The target is a bacterial YcgL domain-containing protein, IHBHHGIJ_01484.

Target sequence: MKRICAVYRSSRTEGMYLYVDHQEDLSRVPEDLLKRFGQPQRSMTLVLNAERKLARADVNKVMAEIAEKGFYLQLPPQPESLNPRVVPEADY

Starting nanobody binder, numbered sequentially along its chain: QLQLVESGGGLVQAGGSLRLSCTASGSADVMGWFRQGPGKEREFVAVIYVGSGSTYYVDSVKGRFTISRDNAKNTLYLQMNSLKSEDTAVYYCAAKTLGGGRYNYWGKGTRVTVSS

In silico complex, binder last:
């Protein structure tokens, strides 16, 4: 399985990203989310599959949410998460 | 129940402009335009949230296309300027209520051909 995604960065909140299906794009993103996200700034096109490793997310969860809801919202790291621990990386 | 009828498609030269219209038989909360180019899958173009008037666009049409709506006429518009051959497609009007995740109402489409 693979999915071609458009990735947007938030104009209002650094570190916040929005993943959407390449074809559906922003069409299924809730208006309230877009208002808080700000005008989306296109960052990249990304091909996701089960083998893809994402630094701060499980690729299978991302693909499932895009398929079901039309978007995946990646929040910035929270300040209380500054305690050192292994960042959830999908390094193999 | 909700019927959408597009109009305004045609043949236009690159660099030209065209305005599409979509007349709705009733109210919707979210309306948008999609397009399907030759040999391609249907893709999002633009959306308007009817209540707030907020609009969003696919990156490739930003600054060239403008979505708008006349609430009194239940009519959605797409003003397309600086047209390129890549904009050649059948354009579909679509609508949904806020409770739905996907667009449930679709027009039959109007063809836009951009020639060089």
């Amino acid at each position: 399985m693979k999915r071609i995604c458009a990735v947007y960065r938030s104009s209002r909140t650094e570190g916040m990203y929005l993943y959407v299906d390449h074809q559906e794009d922003l069409s299924r993103v809730p208006e309230d989310l877009l208002k808080r996200f700000g005008q989306p700034q296109r960052s990249m096109t990304l091909v996701l599959n089960a083998e893809r490793k994402l630094a701060r997310a499980d690729v299978n969860k991302v693909m499932a949410e895009i398929a079901e809801k039309g978007f995946y919202l990646q929040l910035p790291p929270q300040p209380e998460s500054l305690n050192p621990r292994v960042v959830p990386e999908a390094d193999y | 129940q909700l019927q959408l009828v597009e109009s305004g498609g045609g043949l236009v030269q690159a660099g030209g402009s065209l305005r599409l219209s979509c007349t709705a038989s009733g109210s919707a909360d979210v309306m948008g335009w999609f397009r399907q180019g030759p040999g391609k899958e249907r893709e999002f173009v633009a959306v308007i949230y009817v209540g707030s008037g907020s609009t969003y666009y696919v990156d490739s049409v930003k600054g060239r296309f403008t979505i708008s709506r006349d609430n009194a006429k239940n009519t959605l518009y797409l003003q397309m300027n600086s047209l390129k051959s890549e904009d050649t497609a059948v354009y579909y009007c679509a609508a949904k209520t806020l409770g739905g995740g996907r667009y449930n109402y679709w027009g039959k489409g109007t063809r836009v051909t951009v020639s060089s």

The structures and binding outcomes described here are all computed predictions, with no experimental measurements behind them.

What would you expect the binder mutation p.Tyr49Ala to do to the strength of binding, if anything?

It is predicted to weaken it greatly. In the starting design, the binder's Tyr49 hydrogen-bonds to the backbone of target Val29 and rests against the target's helical residues Glu31 and Leu34. Alanine has neither the ring nor the hydroxyl for this, which may be why the variant cannot be placed reliably on the target. The starting design remains the parent, the best design so far and the base for the next trial.

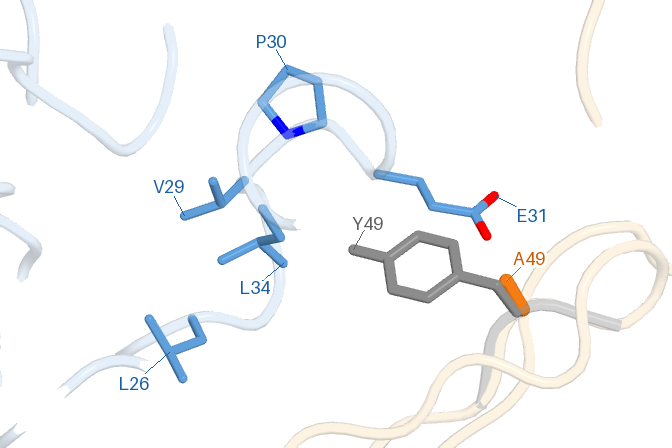
The mutation p.Tyr49Ala is overlaid on the parent's pose, with the old side chain gray, the new one orange and target residues, including Val29, Glu31 and Leu34, blue. Here and below, any dashes link polar atoms that lie close in one sampled model; the description keeps to bonds found in a majority of the models.

Would p.Tyr56Thr tighten or loosen the grip on the target?

Loosen it, by prediction, so the parent stays. The binder's Tyr56 lies across target Leu34, Gln39 and Pro40, spanning helix and loop. The variant's position is uncertain, but a short, branched threonine probably cannot cover the same surface.

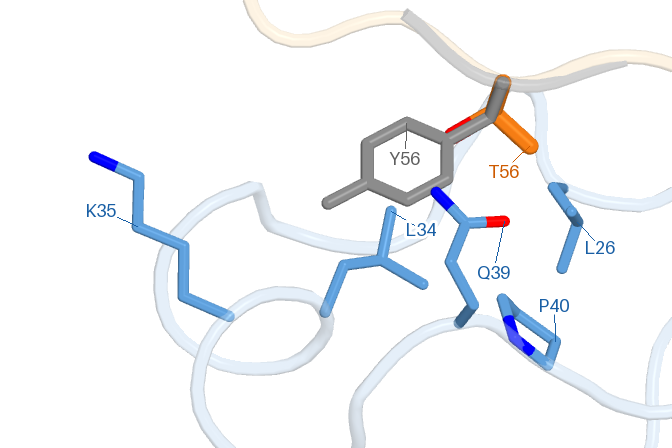
Here p.Tyr56Thr is overlaid on the parent's pose near target Leu34, Gln39 and Pro40.

Which is the word for the p.Ser52Asp variant's binding: stronger or weaker?

Much weaker, as computed, and the mutation is dropped. The binder's Ser52 hydrogen-bonds to target Glu31, whereas the variant has no dependable binding mode. Aspartate replaces a hydrogen-bond donor with a negative charge beside a negative glutamate, so repulsion is a likely cause.

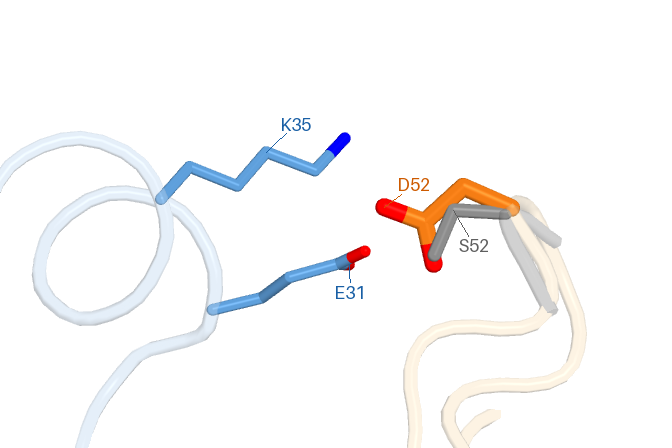
On the parent's pose, p.Ser52Asp appears with target Glu31 and Lys35.

What effect on binding, if any, would you expect from p.Tyr49Leu + p.Ser52Phe?

A large loss is predicted, with no clear placement on the target, and the parent stands. Leucine cannot make the tyrosine's hydrogen bond to the target's Val29 backbone, and phenylalanine puts a bulky, nonpolar ring where serine bonds to target Glu31. Either change could be responsible.

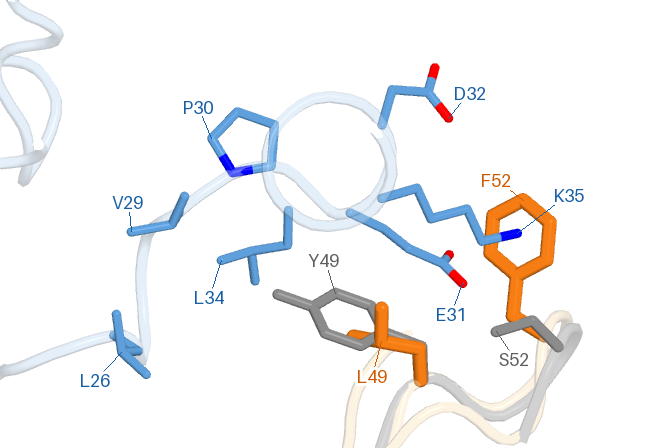
The pair p.Tyr49Leu + p.Ser52Phe is laid onto the parent's pose beside target Val29, Glu31 and Leu34.

Would p.Tyr49Phe + p.Ser52Asp + p.Gly101Asp tighten or loosen the binder's hold?

Loosen it sharply, in the model, leaving the pose unresolved and the parent unchanged. Phenylalanine keeps the ring at binder position 49 but lacks the hydroxyl that bonds to target Val29, while the binder's Gly101 only grazes target Arg28. Since p.Ser52Asp is very damaging alone, this trial says little about the other two mutations.

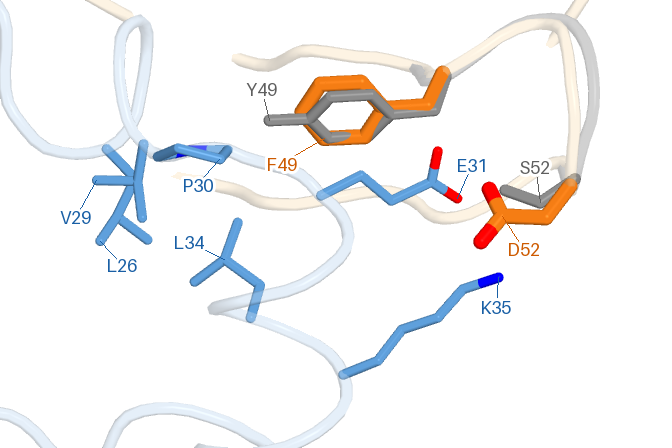
This overlay on the parent's pose shows p.Tyr49Phe + p.Ser52Asp with target Val29, Glu31 and Leu34.

Stronger or weaker: which describes binding with p.Tyr56Phe?

Weaker, according to the prediction, so tyrosine stays. Phenylalanine might seem able to lie against target Leu34, Gln39 and Pro40 just as well, yet the variant has no trustworthy pose. The hydroxyl appears to matter, although the parent's contacts show no hydrogen bond to explain why.

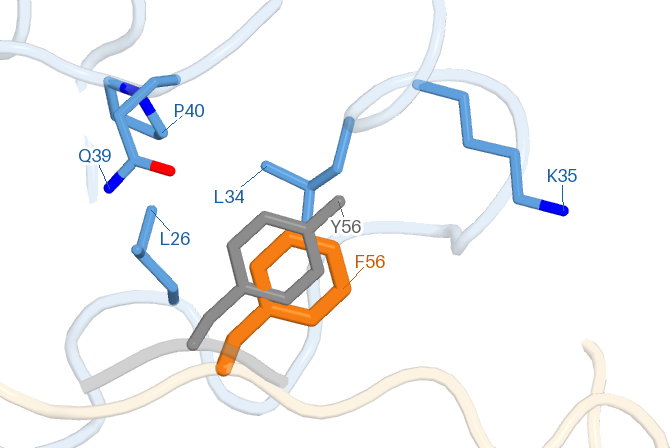
A close-up shows p.Tyr56Phe with target Leu34, Gln39 and Pro40.

What do you expect p.Ser54Asn + p.Gly99Leu to do to binding?

The pair is predicted to strengthen it, and this variant becomes the parent. The binder's Ser54 hardly reaches target Glu31, but the longer asparagine hydrogen-bonds to it, its amide being a natural partner for a carboxylate. Next door, the backbone of binder Thr55 gains a hydrogen bond to target Gln39. Binder position 99 has no lasting contact before or after, so Asn54 is the likelier contributor, though this trial does not separate the two.

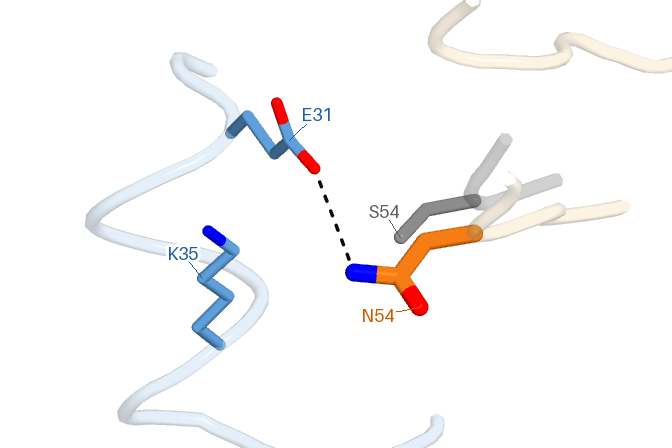
The mutation p.Ser54Asn is drawn with target Glu31 and Lys35.

Would p.Asn54Tyr + p.Tyr56Met make the grip tighter or looser?

Far looser, as modelled, and neither mutation is kept. The pair removes both the amide that bonds to target Glu31 and the ring that covers target Leu34, Gln39 and Pro40. No convincing pose emerges, perhaps because tyrosine is too large for the first role or flexible methionine is ill-shaped for the second.

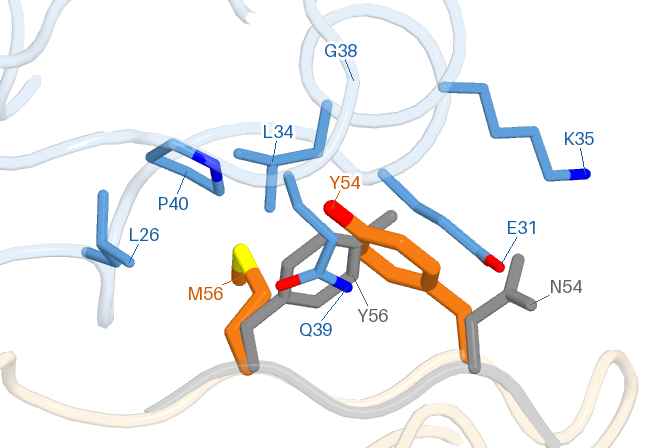
Laid onto the parent's pose, p.Asn54Tyr + p.Tyr56Met appears among target Glu31, Leu34, Gln39 and Pro40.

Can you pick the word for binding with p.Gly101Glu + p.Arg102Tyr: stronger or weaker?

Weaker, by a wide predicted margin, so the parent holds. The binder's Arg102 forms a salt bridge with target Glu24 and leans on target Arg28 despite their like charges, while binder Gly101 skims target Ser27 and Arg28. The variant cannot be positioned with confidence. Tyrosine gives up the salt bridge, and glutamate may crowd the target's loop.

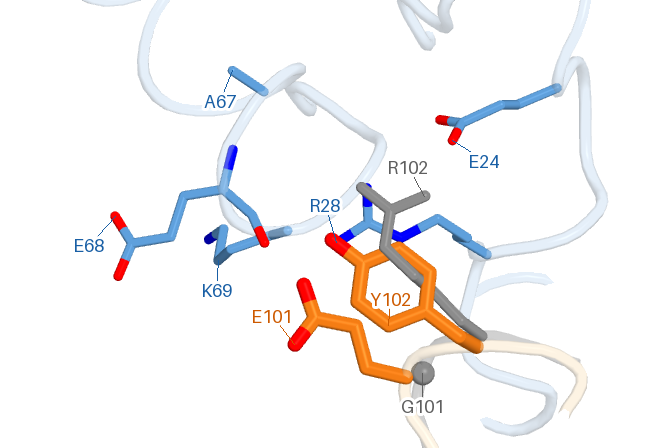
The overlay places p.Gly101Glu + p.Arg102Tyr on the parent's pose near target Glu24 and Arg28.

How, if at all, would you expect p.Val30Ala + p.Leu98Ser + p.Asn104Asp to change binding?

They are computed to strengthen it, and all three pass into the new parent. None of these binder positions touches the target consistently, before or after, so the contacts do not explain the gain. An effect on the shape of the binder's loops is possible, but no single mutation can be credited.

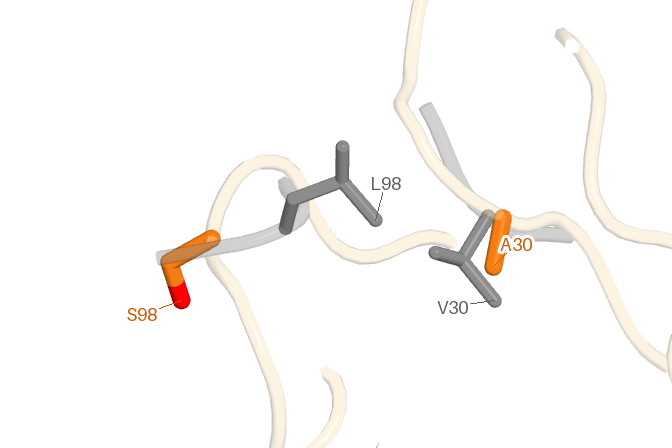
This view shows p.Val30Ala + p.Leu98Ser, with no target residue near enough to draw.

Would p.Gly101Trp + p.Tyr103Leu tighten or loosen the grip?

Loosen it greatly, the prediction says, and the pair is discarded. In the parent, binder Gly101 brushes target Ser27 and Arg28, and binder Tyr103 sits against that same serine. The variant's placement is unreliable. Tryptophan may be too much to fit where glycine sits, although leucine's share is unknown.

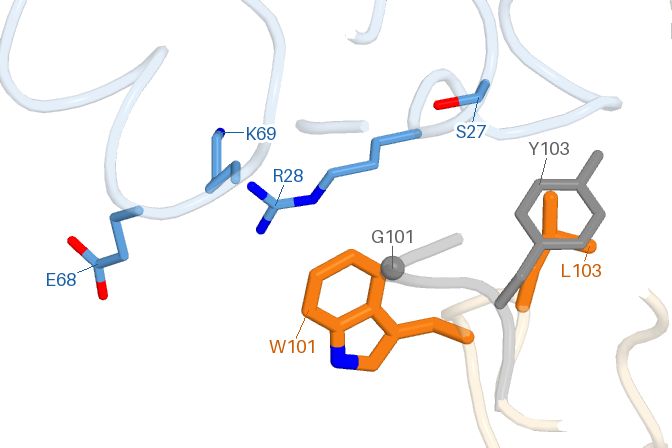
On the parent's pose, p.Gly101Trp + p.Tyr103Leu is shown with target Ser27, Arg28, Glu68 and Lys69.

Is the p.Tyr103Pro variant's binding stronger or weaker?

Stronger, as predicted, and it becomes the parent. The binder's Tyr103 rests on target Ser27, while proline makes no persistent contact, so the gain has no direct explanation at the interface. Proline restricts the backbone and might steady the loop that carries binder Arg102.

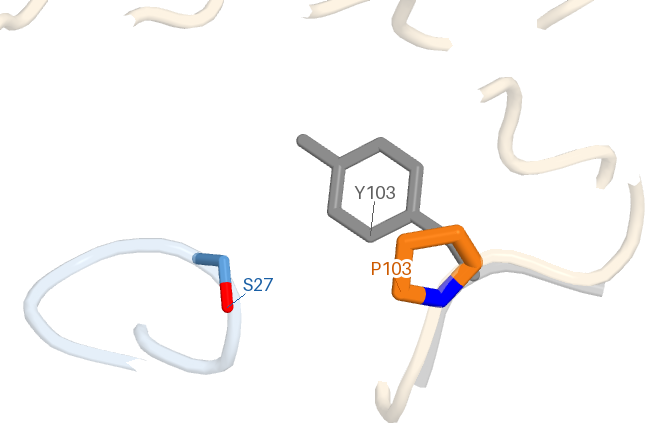
The mutation p.Tyr103Pro appears beside target Ser27.

What would you expect p.Ala30Val + p.Asn54Ser + p.Thr97Arg to do to binding strength?

A steep fall is predicted, with no well-defined pose, and the parent is retained. Two mutations restore starting residues, including the short serine in place of the asparagine that bonds to target Glu31. Losing that bond may contribute. Binder positions 30 and 97 have no regular contact in the parent, but indirect effects cannot be excluded.

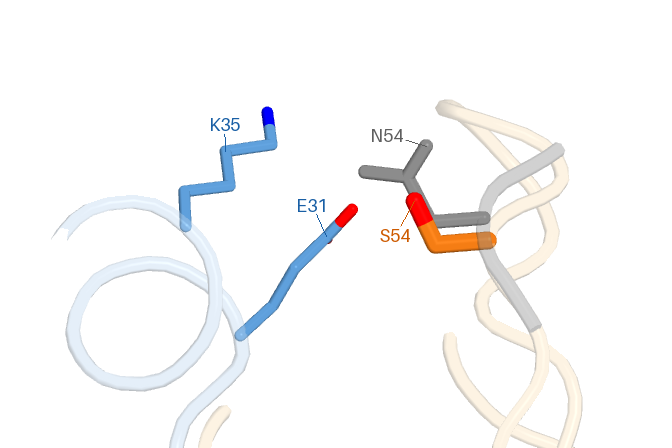
A close-up shows p.Asn54Ser with target Glu31 and Lys35.

Would p.Asn54Ala + p.Arg102Asp tighten or loosen the hold on the target?

Loosen it severely, in the model, so neither is carried forward. Alanine cannot replace the side-chain hydrogen bond to target Glu31, and aspartate reverses the charge that pairs with target Glu24. The variant's pose is in doubt, plausibly because both glutamates lose a partner.

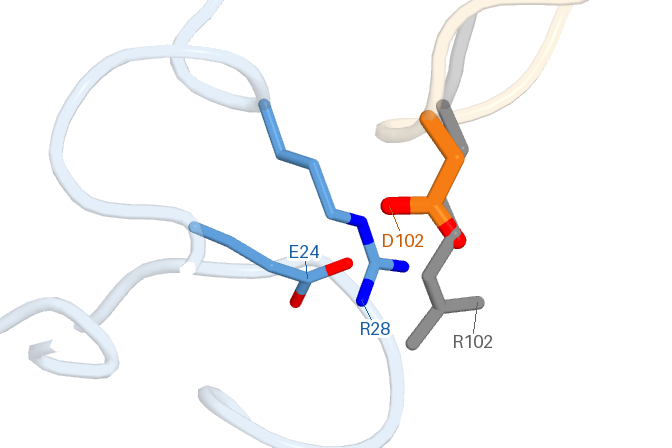
Here p.Arg102Asp is laid onto the parent's pose with target Glu24 and Arg28.

Which word fits binding with p.Asn54Leu: stronger or weaker?

Weaker, by computation, and asparagine stays. Leucine is similar in size and finds a contact with target Lys35, but it loses the hydrogen bond to target Glu31. Because this mutation comes alone, it suggests that the polar bond is worth more here than nonpolar packing.

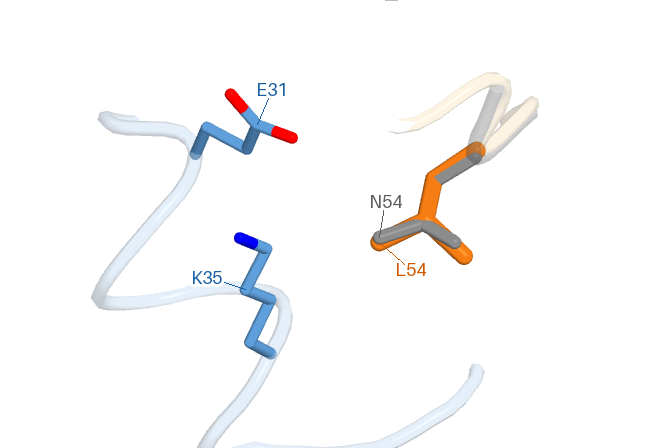
The mutation p.Asn54Leu is drawn near target Glu31 and Lys35.

What, if anything, do you expect p.Gly101Thr to do to binding?

It is predicted to weaken it greatly and is not adopted. Threonine turns the glycine's glancing contact with target Ser27 and Arg28 into a hydrogen bond to that arginine, so the contacts alone do not account for the loss. The binder's loop may need glycine's small size or backbone freedom, which would fit the earlier trials that replace it.

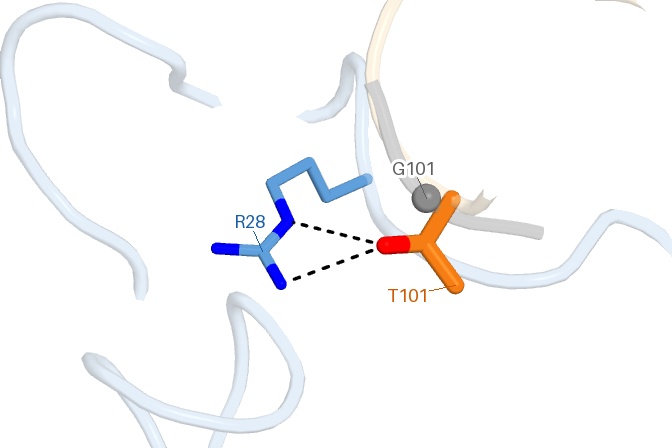
This view shows p.Gly101Thr with target Arg28.

Would p.Asn54Ser + p.Gly101Asp leave the grip tighter or looser?

Much looser, as modelled, with no secure placement, and the parent continues. Serine probably reaches target Glu31 less well than asparagine does. Aspartate might look like a partner for target Arg28, but any attraction seems insufficient to offset replacing the binder's asparagine and glycine together.

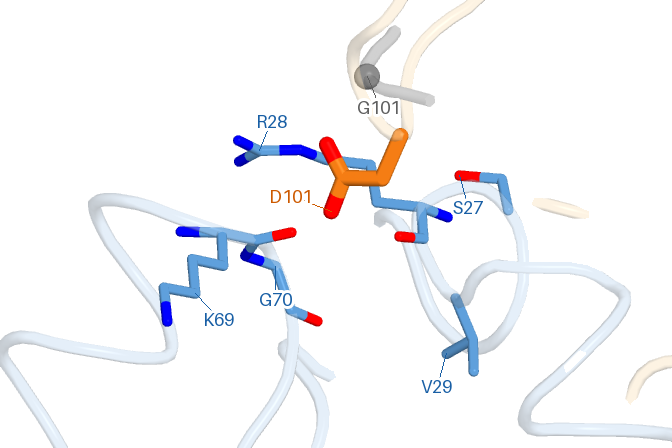
Overlaid on the parent's pose, p.Gly101Asp appears with target Ser27, Arg28 and Lys69.

Stronger or weaker: how does p.Tyr49Val + p.Tyr56Phe leave binding?

Far weaker, by prediction, so both tyrosines stay. In this parent, binder Tyr49 lies against target Glu31, and binder Tyr56 against target Leu34, Gln39 and Pro40. The variant loses one ring and both hydroxyls, and its binding mode is unclear. This agrees with the single mutations at each position.

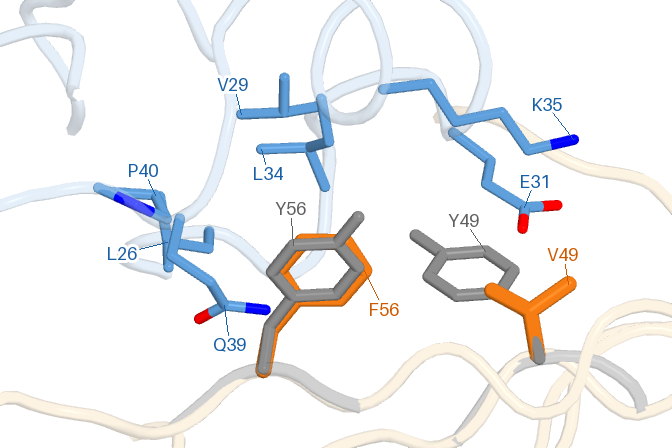
The pair p.Tyr49Val + p.Tyr56Phe is set on the parent's pose near target Glu31, Leu34, Gln39 and Pro40.

What change in binding would you expect from p.Asn54Arg + p.Arg102Tyr?

A large weakening is predicted, and the parent is unchanged. Arginine at binder position 54 could in principle pair with target Glu31, but it is much longer than the asparagine that bonds there. Tyrosine, meanwhile, forfeits the salt bridge to target Glu24. With two mutations and no reliable pose, the cause cannot be assigned to either.

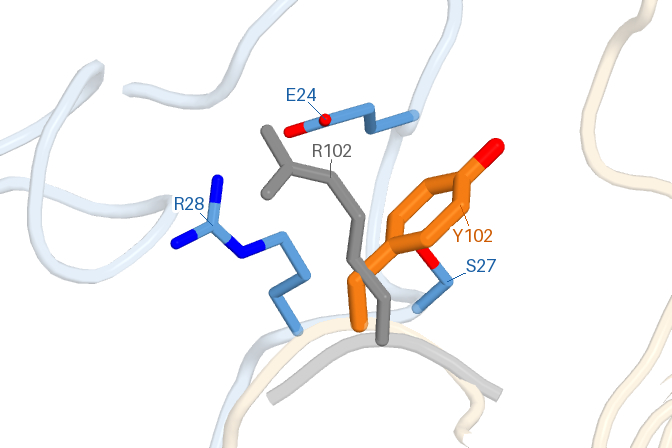
On the parent's pose, p.Arg102Tyr is shown with target Glu24, Ser27 and Arg28.

Which design comes out best overall?

It is the one carrying p.Val30Ala + p.Ser54Asn + p.Leu98Ser + p.Gly99Leu + p.Tyr103Pro + p.Asn104Asp. It is predicted to bind far better than the starting design, with moderate confidence in the modelled interface.

Final sequence: QLQLVESGGGLVQAGGSLRLSCTASGSADAMGWFRQGPGKEREFVAVIYVGSGNTYYVDSVKGRFTISRDNAKNTLYLQMNSLKSEDTAVYYCAAKTSLGGRPDYWGKGTRVTVSS

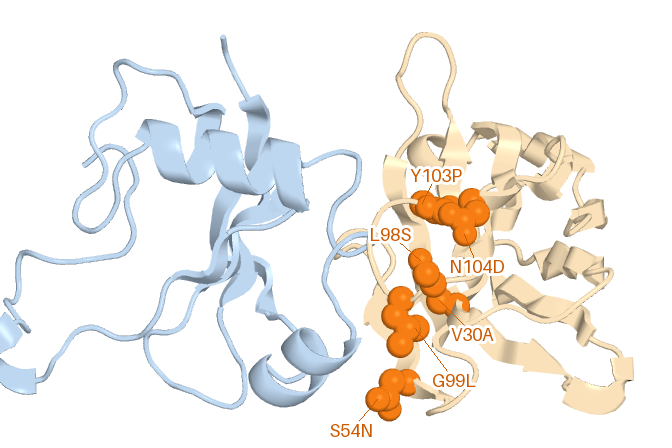
The whole final complex shows the target in pale blue and the binder in pale orange, with side chains that differ from the start as orange spheres.

What does this target want from a binder?

Around the target's Glu31, the predictions favor compact, neutral hydrogen-bond donors, namely Ser52 and Asn54 on the binder. They also favor the binder's two tyrosines, Tyr49 against that glutamate and Tyr56 across target Leu34, Gln39 and Pro40, where even phenylalanine falls short. At the target loop holding Glu24 and Arg28, they favor a positive binder Arg102 for the salt bridge, flanked by Gly101 and Pro103.

Other modelled contacts are never varied, so their preferences are untested. The binder's Phe44 covers target Glu24 through Ser27 and bonds backbone to backbone with target Gln23, which binder Glu41 and Glu43 also touch. Binder Phe34 and Lys96 meet target Ser27, while binder Thr55, Lys62 and Asp59 meet target Gln39, Pro40 and Arg42, respectively.

On the binder, the predictions argue against replacing either tyrosine, putting an acid at position 52, trading the amide at 54 for a nonpolar group, or adding a side chain at 101, even one that gains a hydrogen bond. Removing the positive charge at 102 also looks unfavorable, though it is tested only alongside other mutations.